The surface in question, on acylphosphatase from Chironomus, spans two helices, a loop and the beginning of a strand. A nanobody covers it, using its CDR loops and part of its framework. Every structure and binding outcome here is a computer prediction, not a measurement.

Target: MGMDDTNLLVQCDFEVYGHVQGVGFTKHCRDNCLNAGIHGWVKNSKKGTIVGKMQGLKPEVDKMVEWLRHIGCPGSKIEKCEFENWNTINRVDYKDFEIRF

Starting nanobody: EVQLVESGGGLVRAGGSLRLSCAASLRTSSIIIDGMGWFRQDPGKEREFVAAIRSSDDYASYPDSVKGRFTISKDNARNAVYLQMNNLKPEDTAVYYCAVFTYDTRYPYFNIYWGQGTQVTVSS

In silico complex, binder last:
């Protein structure tokens, strides 16, 4: 498994904690994911976090993970970021990357 | 598209200090720096996040292992980032890599560029 990681499709669920709502985080996340060819969705959760799902090529998802953990959008303050349900997939389940409400 | 030059590593006694520097050279004006940071890696171990700072403001982040000892700063005019490392411990020994998070406006693409690394060795 994984000898040519550049062609692996992966998915994960994410949740970003901190001062992350009301600062344009979902829009920046969507723009970055679209530009990276990552499919899925993101939304503001009821408990004040950002939640979503990413599906894409492993190198692109890995780069987006670093952005979610350490940079974020302007004005955000990221206290922690959790990633769950990592696995390889054979195809993406979403047409693009969208903001849900 | 982005070249990074790191400096400031070396050998230091435990309890000592070092200051790392990294300057980014952008080959085109279409590349926007979103943030810069530092990661480190010991031989045989996974790369570890050390510090990052956003370009748009001065928001900085650190893991608990270096909080209070390391301070990241930047000079946007020079596309440079600095890491002040105080009260160094033997476990801080690693190759330190500069990282630059970018966006290219010509064909929108998010990327991370990495430096060649600079060795930091902390002796007891």
């Amino acid at each position: 498994m994984g000898m040519d990681d550049t062609n692996l499709l992966v998915q994960c669920d994410f949740e970003v904690y901190g001062h992350v709502q009301g600062v344009g985080f979902t829009k920046h996340c969507r723009d970055n994911c679209l530009n990276a060819g990552i499919h899925g969705w993101v939304k503001n959760s009821k408990k004040g976090t950002i939640v979503g799902k990413m599906q894409g090529l492993k190198p692109e998802v890995d780069k987006m993970v670093e952005w979610l953990r350490h940079i974020g959008c302007p004005g955000s303050k990221i206290e922690k970021c959790e990633f769950e349900n990592w696995n390889t997939i054979n195809r993406v389940d979403y047409k693009d990357f969208e903001i849900r409400f | 598209e982005v070249q990074l030059v790191e400096s400031g590593g070396g050998l230091v006694r435990a309890g000592g200090s070092l200051r790392l520097s990294c300057a980014a050279s952008l080959r085109t004006s279409s590349i926007i720096i979103d943030g810069m940071g530092w990661f480190r890696q010991d031989p045989g171990k996974e790369r570890e996040f050390v510090a990052a700072i956003r370009s748009s403001d001065d928001y900085a982040s650190y893991p608990d292992s270096v909080k209070g000892r390391f301070t990241i700063s930047k000079d946007n005019a020079r596309n440079a980032v600095y890491l002040q490392m105080n009260n160094l411990k033997p476990e801080d020994t690693a190759v330190y890599y500069c990282a630059v998070f970018t966006y290219d406006t010509r064909y929108p693409y998010f990327n991370i560029y990495w430096g060649q690394g600079t060795q930091v060795t902390v002796s007891s």

Numbering runs sequentially along each chain, without an antibody numbering scheme. Mutations are always in the nanobody, and target residues are marked as such. Each design is built on, and compared with, the baseline, the best design so far.

Problem: R54 in CDR2 hydrogen-bonds to the backbone of target I71 and S76 and lies against target I71, C73 and P74. Is R54H predicted to mature affinity?

Solution: No, predicted affinity stays about flat, and R54 stays. Histidine keeps only the contacts with target I71, which may be enough here.

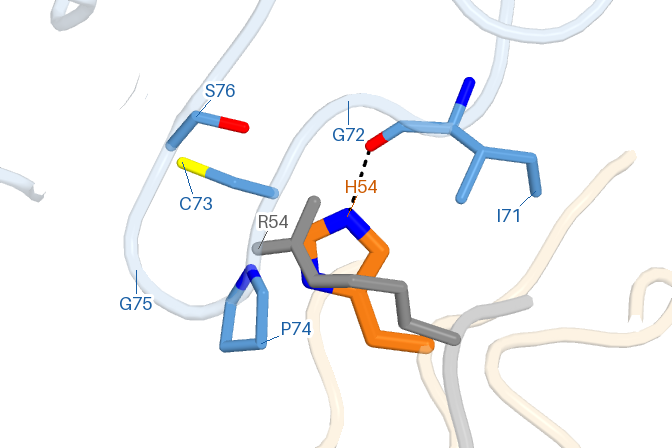
R54H beside target I71 to S76, with the old side chain gray, the new one orange and target residues blue. The close-ups each come from a single predicted structure, whose polar contacts are dashed; the discussion ignores those that don't recur across predictions.

Problem: Y59 in CDR2 rests on target K77 and bonds to target I78's backbone. In CDR3, Y103 hydrogen-bonds to target N35, and Y109 to target E60 and K63. Is Y59F+Y103P+Y109F likely to reinforce the interaction?

Solution: No, the prediction is that it is undermined. F59 lies against target K77 and I78, while P103 and F109 hardly reach the target. Losing three hydroxyls and their hydrogen bonds may outweigh a new bond from D104's backbone to target N35.

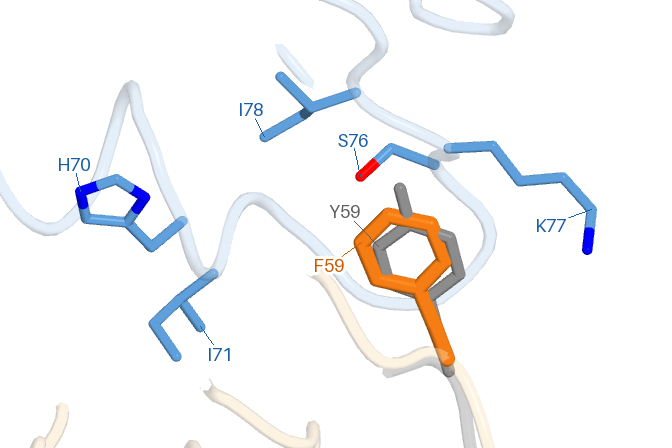
Y59F near target K77 and I78.

Problem: In CDR3, F101 contacts target E66 and I71, Y109 target E60 and K63, F110 target K63 and W67, and I112 target K63 and E66. Would F101L+Y109S+F110Y+I112F change predicted binding?

Solution: Yes, it is computed to be far weaker. No reliable arrangement of the complex emerges, so no single mutation can be blamed.

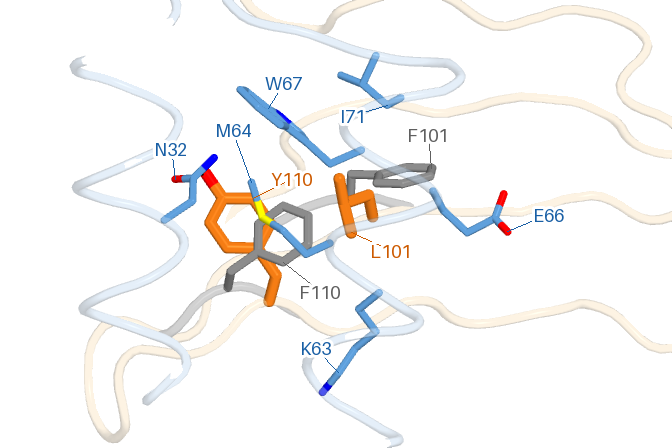
F110Y and F101L near target K63, E66, W67 and I71.

Problem: Y103 bonds to target N35, Y109 bonds to target E60 and K63, and F110 sits against target K63 and W67. Would Y103W+Y109K+F110M count as affinity-maturing in the model?

Solution: Yes, predicted affinity matures, and this becomes the baseline. K109 forms a salt bridge with target E60, despite the like charge of target K63 nearby. M110 keeps the old contacts and adds target M64, while W103 only grazes the target. Charge pairing and a flexible hydrophobic chain plausibly help, though neither is tested alone.

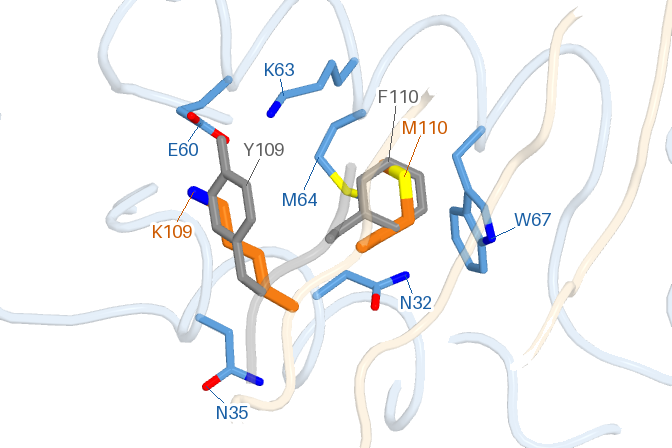
F110M and Y109K near target E60, K63, M64 and W67.

Problem: S61 in CDR2 now only brushes target H70. Is S61A likely to reinforce the interaction?

Solution: No, the model leaves it about as is, and S61 stays. Alanine makes the same faint contact, suggesting the hydroxyl contributes little in this baseline.

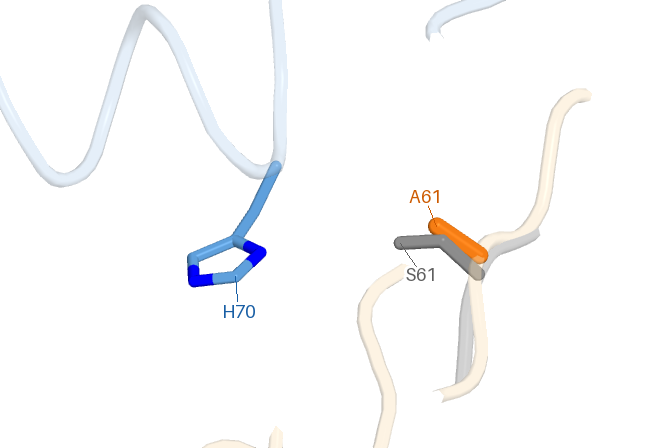
S61A beside target H70.

Problem: I32 in CDR1 has no lasting contact with the target. Would I32S alter predicted binding?

Solution: Yes, binding is computed to be stronger, and I32S is carried forward. Serine makes no lasting contact either, so the contacts do not explain the gain.

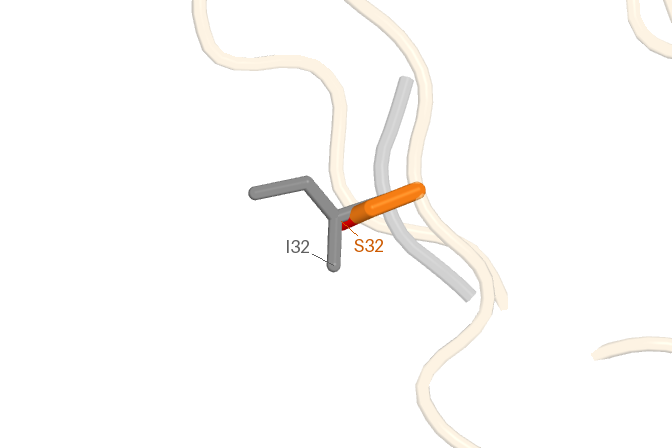
I32S, with no target residue close enough to draw.

Problem: G35 in CDR1 grazes target I71, and S56 in CDR2 grazes target P74. R54 hydrogen-bonds to target I71, C73 and S76. Is G35Y+R54L+S56T expected to mature affinity?

Solution: No, predicted affinity erodes sharply, and the model cannot place the nanobody with confidence. Tyrosine may crowd the interface, and leucine cannot make arginine's side-chain hydrogen bonds.

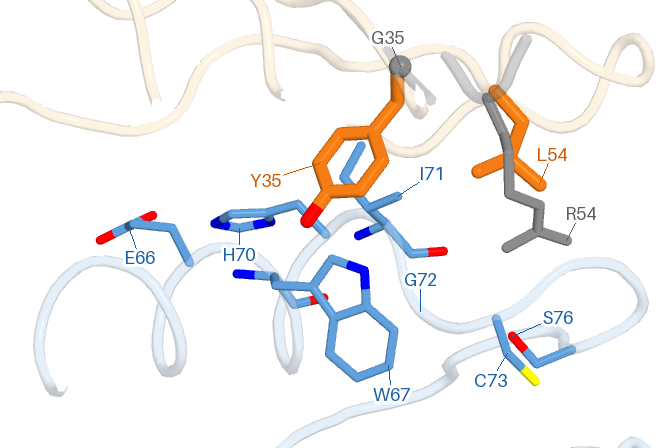
R54L and G35Y overlaid on the baseline pose, near target H70, I71, C73 and S76.

Problem: G35, A52 in CDR2 and S56 lightly touch the target around H70, I71 and P74, while I112 lies against target K63 and E66. Is G35F+A52T+S56D+I112Y likely to reinforce the interaction?

Solution: No, it is predicted to be severely undermined, with no dependable pose. All four side chains grow, so crowding is a possible cause.

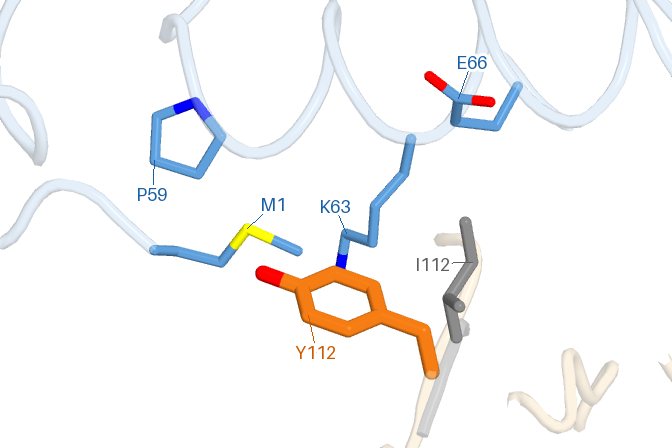
I112Y overlaid on the baseline pose, near target K63 and E66.

Problem: G35 has only slight contact with target I71. Would G35A make the modelled nanobody bind any differently?

Solution: Yes, more strongly in the prediction, and it joins the baseline. The new methyl group settles against target I71, and S61 gains a hydrogen bond to target H70's backbone, although R54 leaves target P74. Alanine probably fills a small hydrophobic gap.

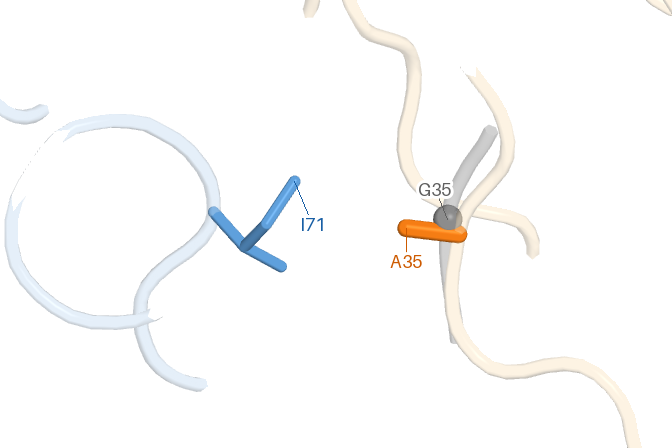
G35A beside target I71.

Problem: A52 skims target H70 and I71, S56 and D57 skim the target loop at P74, and N111 in CDR3 hydrogen-bonds to target K63. Would A52L+S56Y+D57Y+N111M be a predicted affinity-maturing change?

Solution: No, computed affinity erodes greatly. L52 presses on target H70 and I71, and Y56 on target P74 and G75. However, the bond to target K63 disappears, A35 leaves target I71, and R54 loses a bond to target S76. The added bulk may displace better contacts.

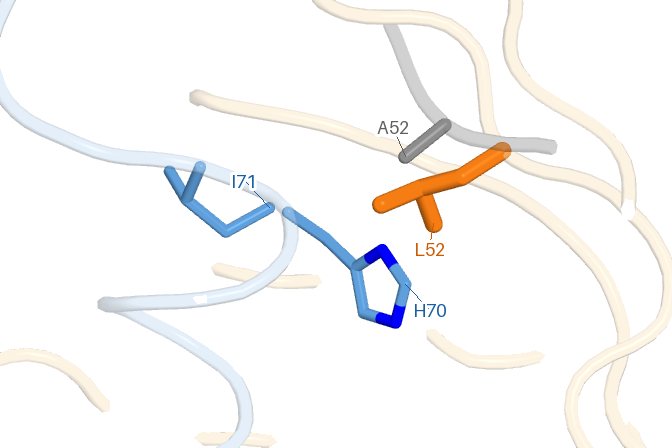
A52L beside target H70 and I71.

Problem: F101 rests on target E66 and I71. Is F101Y likely to reinforce the interaction?

Solution: No, the model suggests it is undermined. Tyrosine keeps target I71, but both it and I112 lose target E66, and N111 loses its bond to target K63. The extra hydroxyl may nudge CDR3 out of position.

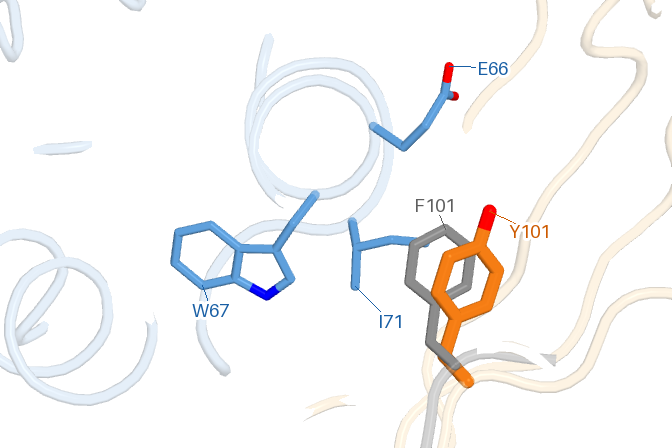
F101Y near target E66, W67 and I71.

Problem: A35 contacts target I71, R54 bonds along target I71, C73 and S76, M110 covers target K63, M64 and W67, and I112 meets target K63 and E66. Would A35W+R54L+M110Y+I112L change predicted binding?

Solution: Yes, it is modelled as much weaker, with no trustworthy pose. Tryptophan may overfill alanine's space, though any of the four could contribute.

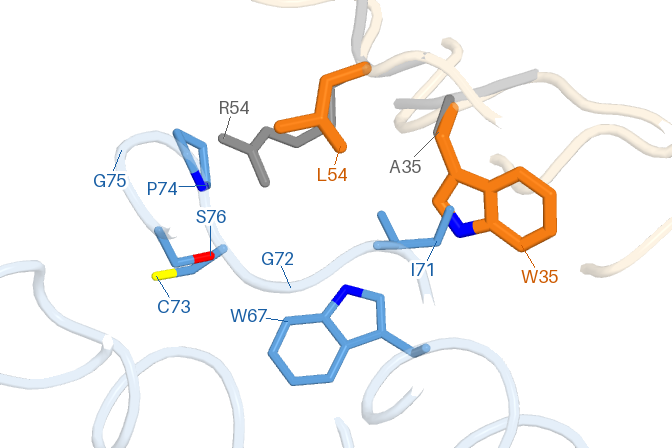
R54L and A35W overlaid on the baseline pose, near target W67, I71, C73 and S76.

Problem: S56 grazes target P74, while F101 and I112 together cover target K63, E66 and I71. Is S56R+F101E+I112G predicted to mature affinity?

Solution: No, predicted affinity falls steeply, and the pose becomes uncertain. Two hydrophobic side chains are gone, and glutamate would plausibly be repelled by target E66.

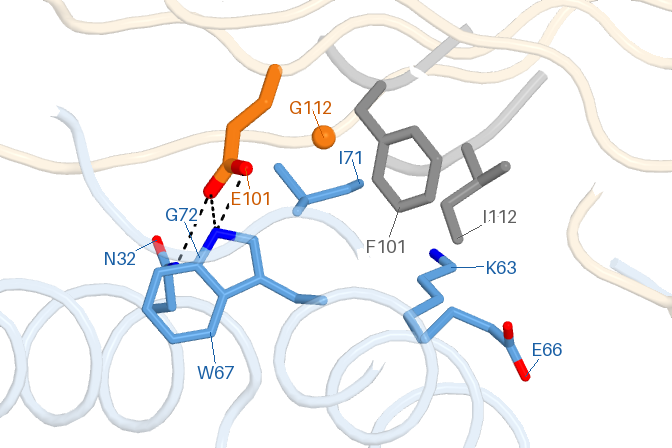
F101E and I112G near target K63, E66 and I71.

Problem: The ring of F101 spans target E66 and I71. Is F101M likely to reinforce the interaction?

Solution: No, it is computed to be undermined. Methionine contacts target W67 and I71, and M110's backbone gains a bond to target K63. Like tyrosine, though, methionine loses target E66, suggesting that phenylalanine's particular fit matters.

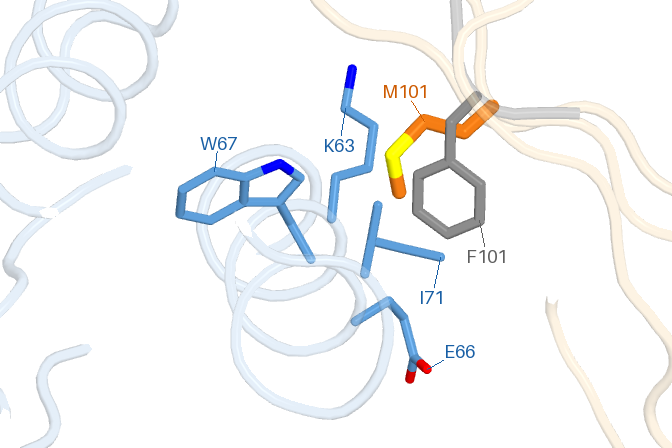
F101M near target E66, W67 and I71.

Problem: I112 lies against target K63 and E66. Would I112T leave predicted binding any different?

Solution: Yes, the prediction is far weaker. Threonine scarcely reaches target K63, and both it and F101 lose target E66. Isoleucine probably covers the carbon stems of these charged residues and supports F101 in a way the smaller, polar threonine cannot.

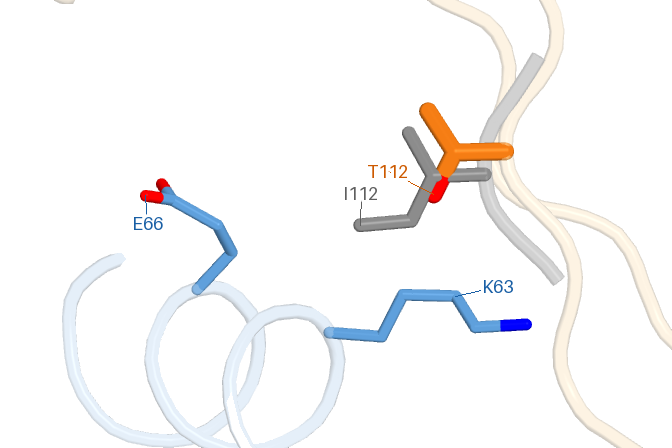
I112T beside target K63 and E66.

Problem: A35 and F101 touch target I71, F101 and I112 touch target E66, and P108 in CDR3 brushes target N35. Would A35V+F101V+P108Q+I112Q be expected to mature affinity?

Solution: No, computed affinity erodes heavily, and no convincing pose is found. This fits the sensitivity of positions 101 and 112, without isolating either.

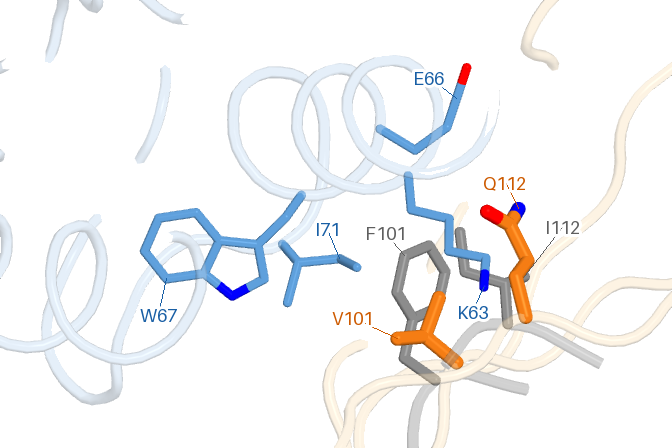
F101V and I112Q near target K63, E66, W67 and I71.

Problem: Y59 rests on target K77 and hydrogen-bonds to target I78's backbone. Is Y59L likely to reinforce the interaction?

Solution: No, it is predicted to remain much as is, and Y59 stays. Leucine keeps target K77 but drops the bond, which seems dispensable. Nearby, S56 gains target P74, while R54 loses some packing and S61 its bond to target H70.

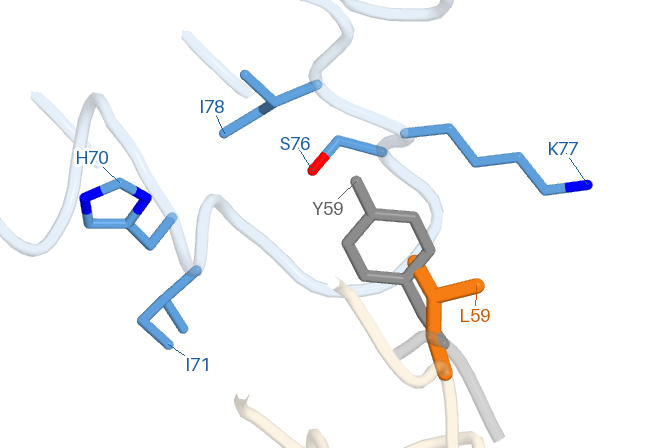
Y59L near target K77 and I78.

Problem: Y59 has the same partners, target K77 and I78. Would Y59R make the nanobody bind differently in the model?

Solution: Yes, predicted binding is weaker. The contacts shift as with leucine, but arginine also brings a positive charge close to target K77, making repulsion the likely difference.

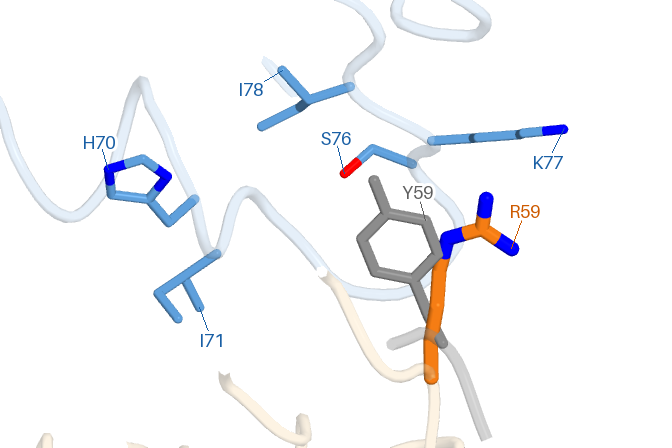
Y59R near target K77 and I78.

Problem: D34 in CDR1, S55 in CDR2 and D104 in CDR3 have no lasting target contact, and P108 brushes target N35. Is D34L+S55W+D104S+P108M predicted to mature affinity?

Solution: Yes, computed affinity matures, and all four are kept. M108's backbone hydrogen-bonds to target N35, while the other three still make no steady contact. S56 gains target P74, F101 target W67 and K109 target N35, though Y59 loses its bond to target I78. Replacing proline may let CDR3 settle closer, but the credit cannot be divided.

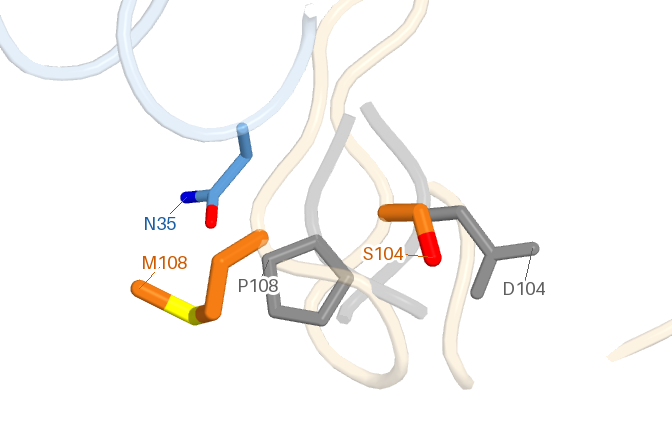
P108M and D104S near target N35.

This last baseline is the best design overall, with a confidently modelled interface and far stronger predicted binding than the start. It carries I32S+D34L+G35A+S55W+Y103W+D104S+P108M+Y109K+F110M.

Final nanobody: EVQLVESGGGLVRAGGSLRLSCAASLRTSSISILAMGWFRQDPGKEREFVAAIRWSDDYASYPDSVKGRFTISKDNARNAVYLQMNNLKPEDTAVYYCAVFTWSTRYMKMNIYWGQGTQVTVSS

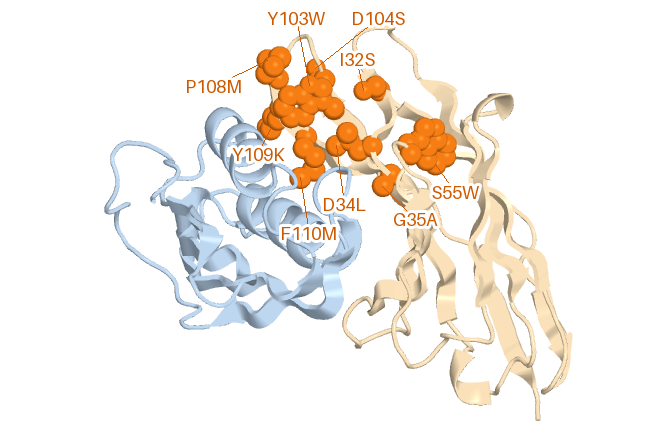
The final complex, with the target pale blue, the nanobody pale orange and side chains that differ from the start as orange spheres.

The predictions favor hydrophobic side chains fitted closely to the target helix from K63 to I71. That means phenylalanine at nanobody position 101, isoleucine at 112 and alanine at 35, with M110 and the framework's untested F39 and F49 alongside. Around this core, the favored design pairs K109 with target E60, bonds N111 to target K63 and M108's backbone to target N35, and sets R54 against the target loop's backbone, although histidine did about as well there early on. Position 59 suits an uncharged side chain, tyrosine or leucine, against target K77.

The predictions argue against a positive charge at 59, a smaller polar residue at 112, and even close substitutes for F101. Anything larger than alanine at 35, or leucine at 54, also deserves caution, though these appear only in combination with other mutations.